Antibody Fv design against ABC-three component system middle component 6

A helical phenylalanine, with an asparagine and a glutamine close by, marks the binding site on ABC-three component system middle component 6 from Leptospira meyeri. The sequence used may be one domain of the protein. All structures were computed, and the changes in binding come from a model's assessment of each predicted interface, not from measurement.

Target: MIMPSKVIKPKDSLVNIGHSIIQILITESRSIDELLEILQNGSLSIDLEKLYLTLNFLFQIDLIEIEDETQKIILKQPQI

Starting Fv: VH: QVQLVQSGAEVKKPGSSVKVSCKASGGTLDDYSVSWVRQAPGQGLEWMGGIFPVVGVPNYAQKFQGRVTITADESTSTAYMELSSLRSEDTAVYYCARLVPDPPFAPGYLGVWGQGTLVTVSS VL: AIRMTQSPSSVSASVGDRVTITCRASQGIGIFLAWYQQKPGRAPKLLISTASTLQSGVPSRFSGGGSGRGFTLTISSLQLEDFATYYCQQVITRRYTFGQGTKVEIK

The two are predicted to dock like this:
């Protein structure tokens, strides 16, 4: 018998924060400071380390990129 | 303090495959990406690919697409790299390295490195 | 893919010398460049992130600069422990690339 887990799994946190970041970026590109502020004003308890980890995840799966001049985070749009 | 411990050196024949392991000790790989970087004798560093173990989605360098398979087992905090159809030019030290998102933010900075695994491909 | 080109390929220098290593990207990468130090038989060590930010424990004689396509690593007064190979790495794309390396050798 496996005991039920009460611990939120890391992938669920990463996916939830990732989803929130994508929703913010749909409307416009954001700096990291802007993302942190928006997320913290929402219902997510997030620090800078968790934000960086989530951004690196989104970056590695090719959902975001970084604009080199502004350093803003940009949502990548799939080509239709 | 997380340490990455890799499997031991291997000697392989051309045409075979090798699978190198990379286990986190003193922590987990949960949120952190793991990259694989190789270095042929006397040569530079070459990024092969990476994975976020918690999600299991790999990202491969174009040069290795089709020959490399990167996987992870989150329950054991271990990442794996398998390289197939080995040739003599695949003789190299293979490193795993973990992302560390130290400020300032930058994707792909590799701050924690394994000790390296020598793979020798010879007849 | 973004090609990273280092120069020189090697440099012979003495303790106390100022050494400058250049890294050039084939396209703009903003400030998203890292520098690594590697001694023989050892794993690379991250020295500098975001072109100019020294990692914890890295001596202040190391400095980085540049943006866009051209970057430098400078060692202001070379020490014995600094004889190593140095690599730049672009991190603006998800398929990272390293420069070919610059070997700093004792004269």
């Amino acid at each position: 018998m496996i005991m039920p887990s009460k611990v939120i799994k890391p992938k669920d946190s990463l996916v939830n924060i990732g989803h929130s970041i994508i929703q913010i970026l749909i409307t416009e590109s954001r700096s990291i400071d802007e993302l942190l502020e928006i997320l913290q004003n929402g219902s997510l308890s997030i620090d800078l380390e968790k934000l960086y980890l989530t951004l690196n995840f989104l970056f590695q799966i090719d959902l975001i990129e970084i604009e080199d001049e502004t350093q803003k985070i940009i949502l990548k749009q799939p080509q239709i | 303090q997380v340490q990455l411990v890799q499997s031991g050196a291997e000697v392989k024949k051309p045409g075979s495959s090798v699978k190198v392991s990379c286990k986190a000790s003193g922590g987990t790989l949960d949120d952190y990406s793991v990259s694989w970087v190789r270095q042929a004798p006397g040569q530079g560093l070459e990024w092969m690919g990476g994975i976020f173990p918690v999600v299991g989605v790999p990202n491969y360098a174009q040069k290795f697409q089709g020959r490399v398979t990167i996987t992870a087992d989150e329950s054991t905090s271990t990442a794996y790299m398998e390289l197939s159809s080995l040739r003599s030019e695949d003789t190299a030290v293979y490193y795993c390295a973990r992302l560390v998102p130290d400020p300032p933010f930058a994707p792909g900075y590799l701050g924690v490195w394994g000790q390296g695994t020598l793979v020798t491909v010879s007849s | 893919a973004i090609r990273m080109t280092q120069s020189p390929s090697s440099v012979s220098a003495s303790v106390g010398d100022r050494v400058t290593i250049t890294c050039r990207a084939s396209q703009g990468i903003g400030i998203f460049l890292a520098w690594y130090q590697q001694k023989p038989g050892r794993a690379p060590k991250l020295l500098i992130s975001t072109a100019s930010t020294l990692q914890s424990g890295v001596p202040s004689r190391f400095s980085g600069g540049g943006s866009g396509r051209g970057f430098t690593l400078t060692i202001s007064s070379l020490q014995l422990e600094d004889f190593a190979t140095y690599y730049c790495q672009q991190v603006i794309t998800r398929r990272y690339t390293f420069g070919q390396g610059t070997k700093v050798e004792i004269k």

Heavy and light chain residues carry the prefixes H: and L: and are numbered sequentially along each chain. Residues without a prefix are the target's. Each mutant was made from and compared with the parent, the best design at that point.

1. H:Val57→Gly, in CDR-H2, was expected to give a much weaker binder. The valine had packed against Ile61, and the mutant could not be placed on the target with confidence. Glycine probably both removed a hydrophobic contact and loosened the loop.

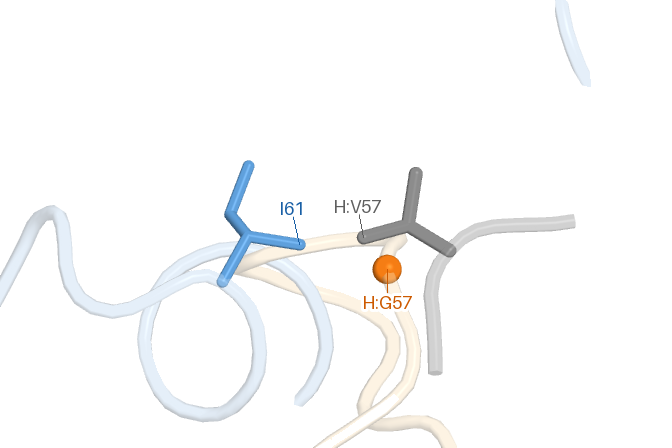
H:Val57→Gly near Ile61, overlaid on the parent's pose, with the old side chain gray, the new one orange and target residues blue. Each close-up shows one of several predicted models, with close polar atoms joined by dashes; the discussion ignores those that don't recur across predictions.

2. L:Ile29→Thr, in CDR-L1, left predicted binding about the same. Both side chains only grazed Asp68, so the added hydroxyl apparently had little to offer. The parent was kept.

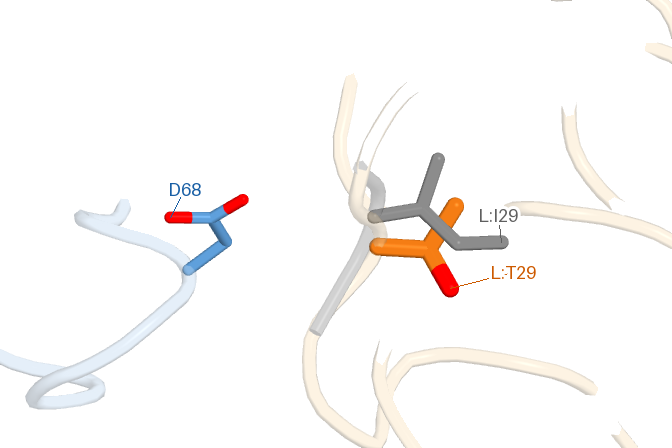
L:Ile29→Thr beside Asp68.

3. With H:Phe52→Gln, a far weaker binder was expected. This CDR-H2 ring had lain against Asn56, Phe57 and Gln60 on one face of a helix, and the mutant had no reliable pose. A flexible, polar amide was presumably a poor cover for that surface.

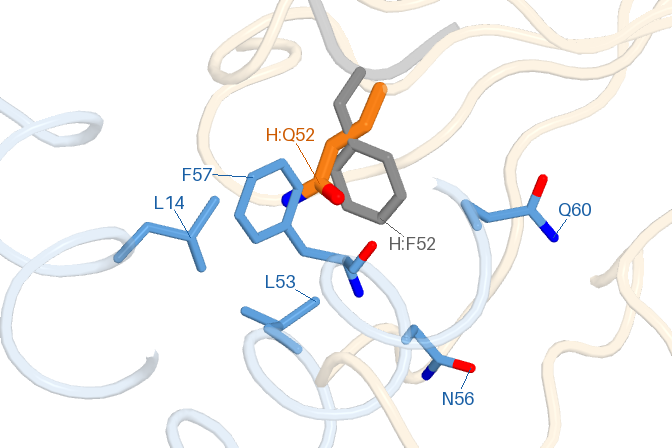
H:Phe52→Gln overlaid on the parent's pose, with Asn56, Phe57 and Gln60.

4. L:Ile92→Lys, in CDR-L3, was expected to make a stronger binder. Isoleucine had merely rested against Asp68, whereas lysine formed a salt bridge with it and a hydrogen bond to the Ile66 backbone. Pairing the acidic loop residue with a positive charge seemed to outweigh a lost contact between L:Phe32 and Gln71. This mutant became the parent.

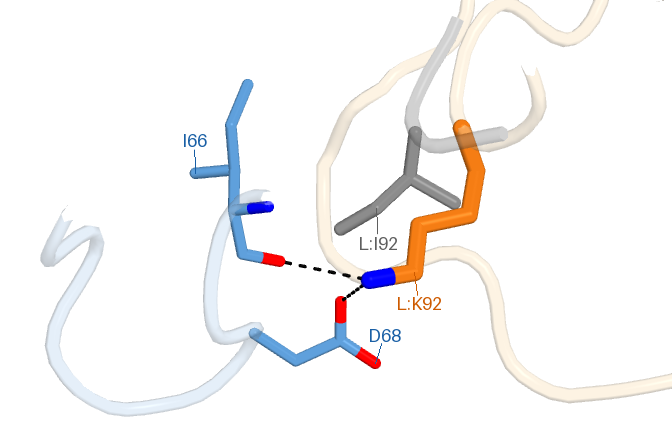
L:Ile92→Lys with Ile66 and Asp68.

5. Together, H:Leu99→His, H:Phe105→Leu and L:Tyr96→Asn gave what was expected to be a much weaker binder. In CDR-H3, histidine barely reached Asn56, where H:Leu99 had packed. H:Leu105 kept Leu55 and Ile66 and met Ile73, but lost the ring's contacts with Ile32 and Tyr52. In CDR-L3, the short asparagine replaced neither the tyrosine's packing on Phe59 nor its hydrogen bond to Gln60, and H:Asn59 lost its bond to Gln60 too. No single substitution could be blamed.

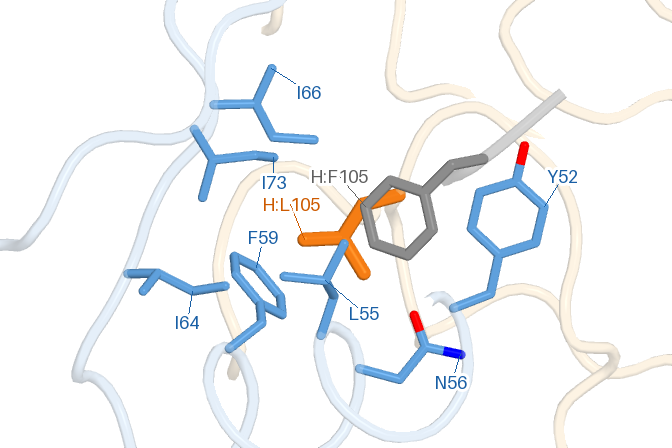
H:Phe105→Leu among Tyr52, Leu55, Ile66 and Ile73.

6. The mutant carrying H:Phe52→Ile, H:Pro104→Gly and H:Ala106→Pro was expected to be a stronger binder. Isoleucine preserved the contacts with Asn56, Phe57 and Gln60, and H:Gly104 only brushed Tyr52, as proline had. H:Ala106 had hardly touched the target, but H:Pro106 packed against Phe59 and Ile66, while H:Phe105 added Phe59 and Ile64. Moving the proline may have shaped CDR-H3 to fit this hydrophobic patch, though the substitutions were tested as a set. H:Asp31 lost its salt bridge to Lys50, and H:Tyr32 its contacts with Glu49 and Leu53. All three substitutions passed into the new parent.

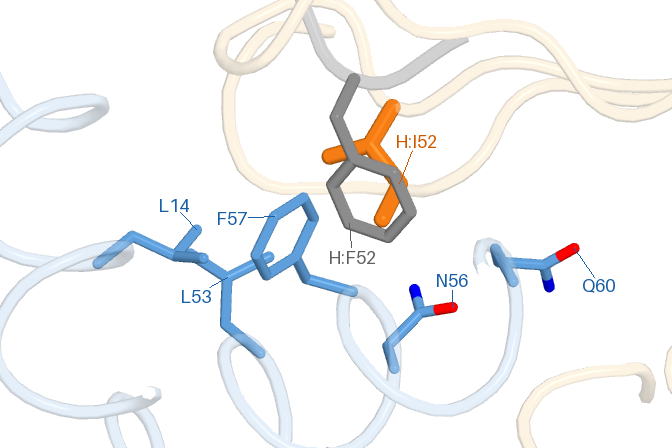
H:Phe52→Ile against Asn56, Phe57 and Gln60.

7. Combining H:Asp31→Tyr, H:Ser33→Leu and H:Phe105→Ala was expected to yield a weaker binder. The larger CDR-H1 side chains made new contacts, tyrosine with Pro10 and Leu14, and leucine with Gln60. Alanine, however, only skimmed Tyr52 and Ile66, largely vacating the hydrophobic pocket that the ring had filled. That loss plausibly outweighed the gains.

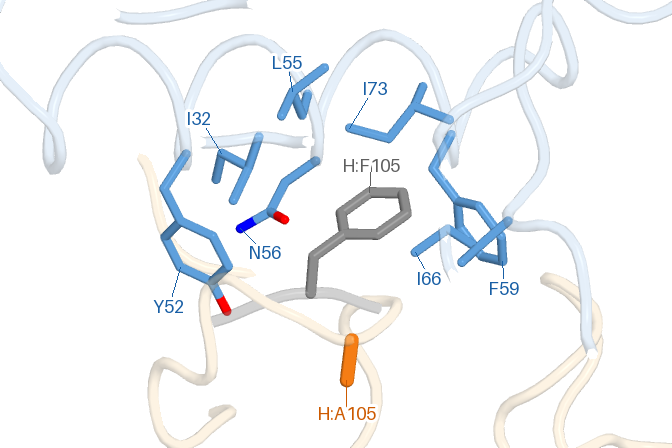
H:Phe105→Ala with Ile32, Tyr52, Leu55, Phe59 and Ile66.

8. A much weaker binder was expected from H:Ile52→Leu, H:Phe105→Thr and L:Val91→Ile. Leucine held only Phe57 of isoleucine's partners, the small, polar threonine just grazed Ile32, and L:91 stayed at the fringe of Phe59. The pose shifted, and H:Pro106 came off Phe59. Either heavy chain substitution, or both, could have caused the drop.

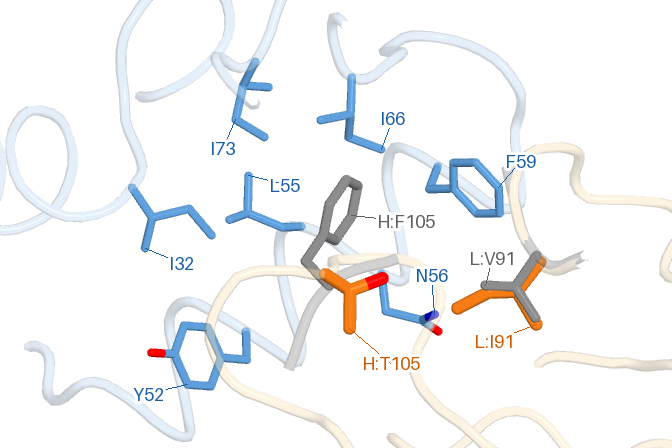
H:Phe105→Thr and L:Val91→Ile with Ile32, Tyr52, Phe59 and Ile66.

9. On its own, H:Phe105→Asn was expected to be a weaker binder. Asparagine made no stable contact in place of the ring's extensive packing. The pose moved, and H:Ile52, H:Pro106 and H:Pro107 also lost contacts, suggesting that the phenylalanine anchored the surrounding interface. Restored bonds from CDR-H1 to Glu49 and Lys50 did not make up the difference.

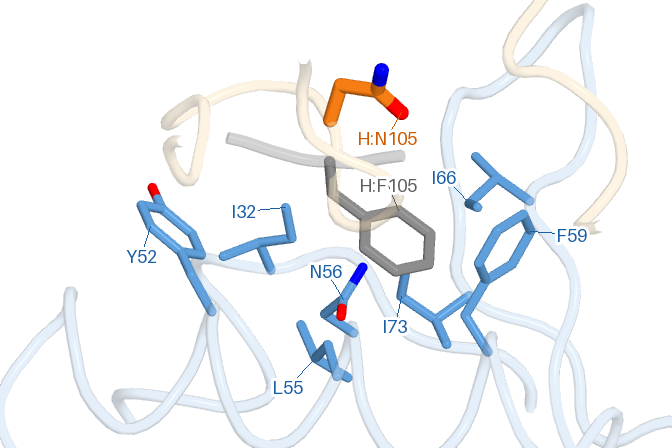
H:Phe105→Asn with Ile32, Tyr52, Leu55, Phe59 and Ile66.

10. H:Val54→Thr, L:Ile31→Arg and L:Lys92→Ile were together expected to produce a weaker binder. Threonine loosened the CDR-H2 contact with Pro10. L:Ile31 had only brushed Gln71, and its replacement made a backbone hydrogen bond to Asp68. Reverting L:92 removed the salt bridge to Asp68 and the packing on Ile66, a likely cost given mutant 4. H:Phe105 also slipped away from Ile32 and Tyr52.

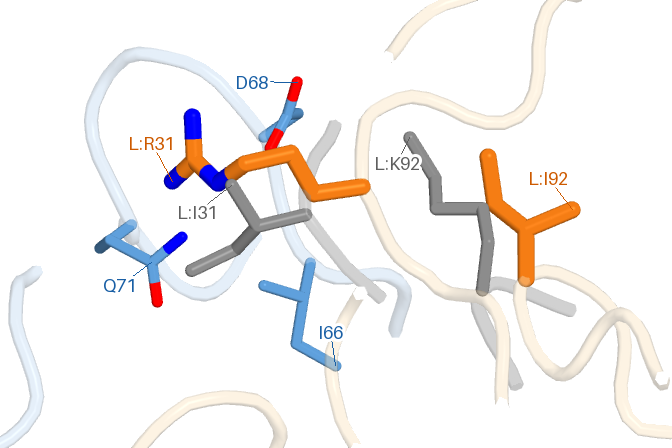
L:Lys92→Ile and L:Ile31→Arg near Ile66, Asp68 and Gln71.

11. For H:Val54→Ile, expected binding was essentially unchanged. The longer side chain packed on Leu14 instead of Pro10, apparently an even trade of hydrophobic contacts. Valine was retained.

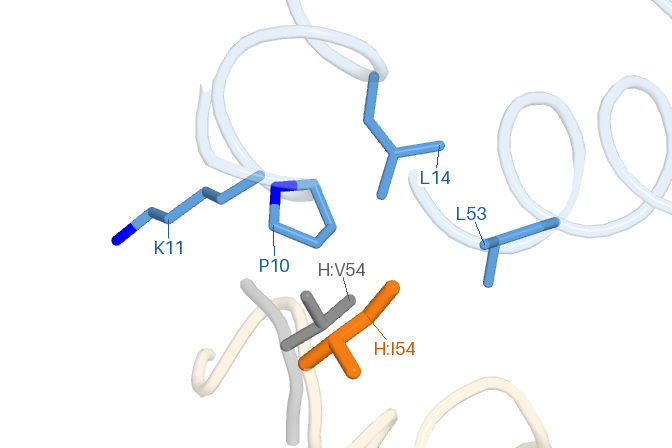
H:Val54→Ile near Pro10 and Leu14.

12. L:Arg94→Asp, in CDR-L3, was expected to be a far weaker binder. Arginine had packed along Phe59, Gln60 and Asp62, hydrogen bonded to the Gln60 backbone and formed a salt bridge with Asp62. Aspartate kept only the Phe59 contact and brought a negative charge close to Asp62. Repulsion probably compounded the loss of those bonds.

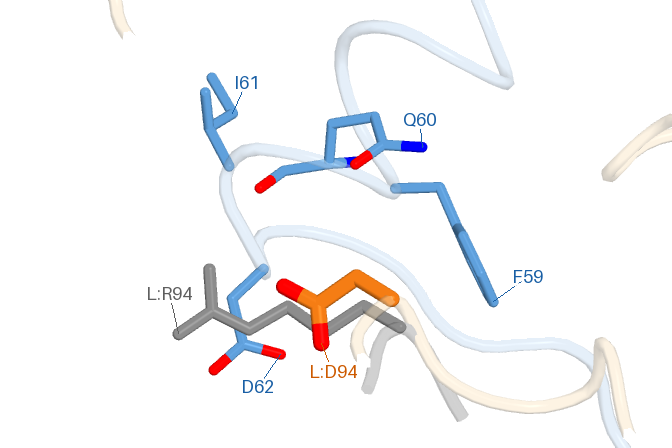
L:Arg94→Asp with Phe59, Gln60 and Asp62.

13. The substitutions H:Ile52→Asn, L:Ile29→Leu and L:Tyr96→Met were expected to leave a much weaker binder. Asparagine barely met Asn56 and Phe57, echoing the poor showing of glutamine here, while L:29 remained peripheral. Methionine, lacking the tyrosine's ring and hydroxyl, held neither Phe59 nor Gln60. H:Phe105 also lost Ile32, Tyr52 and Leu55. The separate effects could not be resolved.

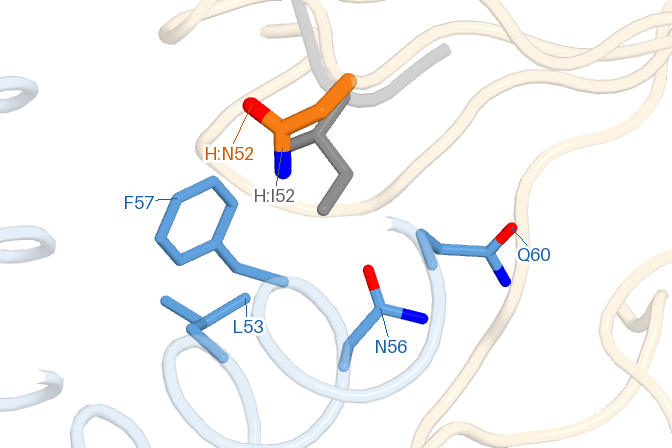
H:Ile52→Asn near Asn56, Phe57 and Gln60.

14. H:Val54→Ala was expected to bind about as well as the parent, which stayed in place. Alanine only grazed Pro10 and Lys11. Since neither enlarging nor trimming the side chain mattered, valine's contact with Pro10 probably contributed little.

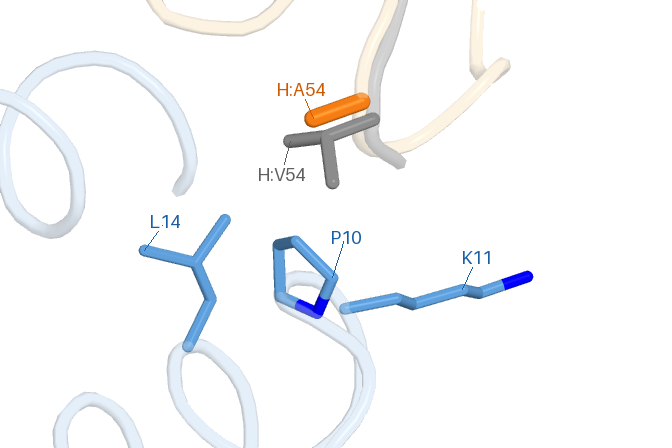
H:Val54→Ala near Pro10 and Lys11.

15. With H:Pro106→Ser, the expectation was a weaker binder. Serine had no lasting contact where proline had packed on Phe59 and Ile66, and H:Phe105 lost Phe59 and Ile64. Proline therefore seemed both to supply nonpolar surface and to position its neighbor, supporting a role in the gain seen with mutant 6.

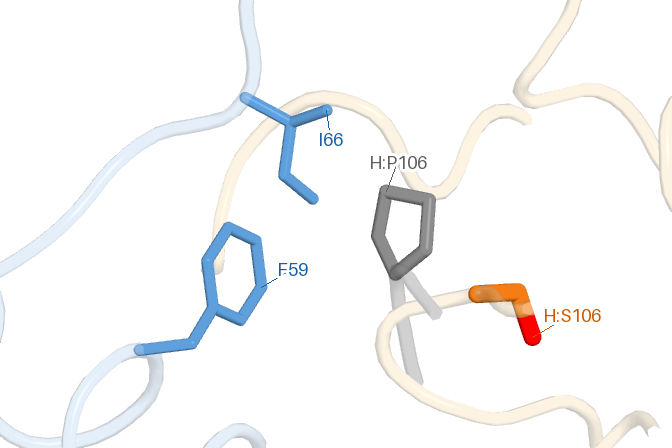
H:Pro106→Ser with Phe59 and Ile66.

The best design was mutant 6, carrying L:Ile92→Lys, H:Phe52→Ile, H:Pro104→Gly and H:Ala106→Pro. It was expected to be a much stronger binder than the starting Fv, with moderate confidence in its modelled interface.

Final Fv: VH: QVQLVQSGAEVKKPGSSVKVSCKASGGTLDDYSVSWVRQAPGQGLEWMGGIIPVVGVPNYAQKFQGRVTITADESTSTAYMELSSLRSEDTAVYYCARLVPDPGFPPGYLGVWGQGTLVTVSS VL: AIRMTQSPSSVSASVGDRVTITCRASQGIGIFLAWYQQKPGRAPKLLISTASTLQSGVPSRFSGGGSGRGFTLTISSLQLEDFATYYCQQVKTRRYTFGQGTKVEIK

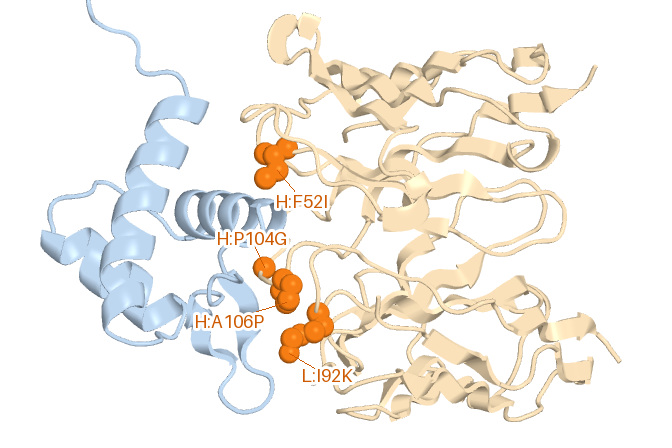
The final complex, with the target pale blue, the Fv pale orange and side chains that differ from the start as orange spheres.

For this target, the predictions favored a large aromatic at H:105, filling the pocket of Ile32, Tyr52, Leu55, Phe59, Ile64, Ile66 and Ile73, with proline beside it at H:106. They favored positive charges at L:92 and L:94, opposite Asp68 and Asp62, and a hydrophobic side chain such as isoleucine at H:52, over Asn56, Phe57 and Gln60. Tyrosine at L:96 appeared worth keeping for Phe59 and Gln60, though it was only replaced in combination. H:54 and L:29 tolerated modest changes, and bonds to Glu49 and Lys50 seemed dispensable. The predictions argued against small or polar residues at H:105, amides at H:52, serine at H:106, glycine at H:57 and an acidic residue facing Asp62.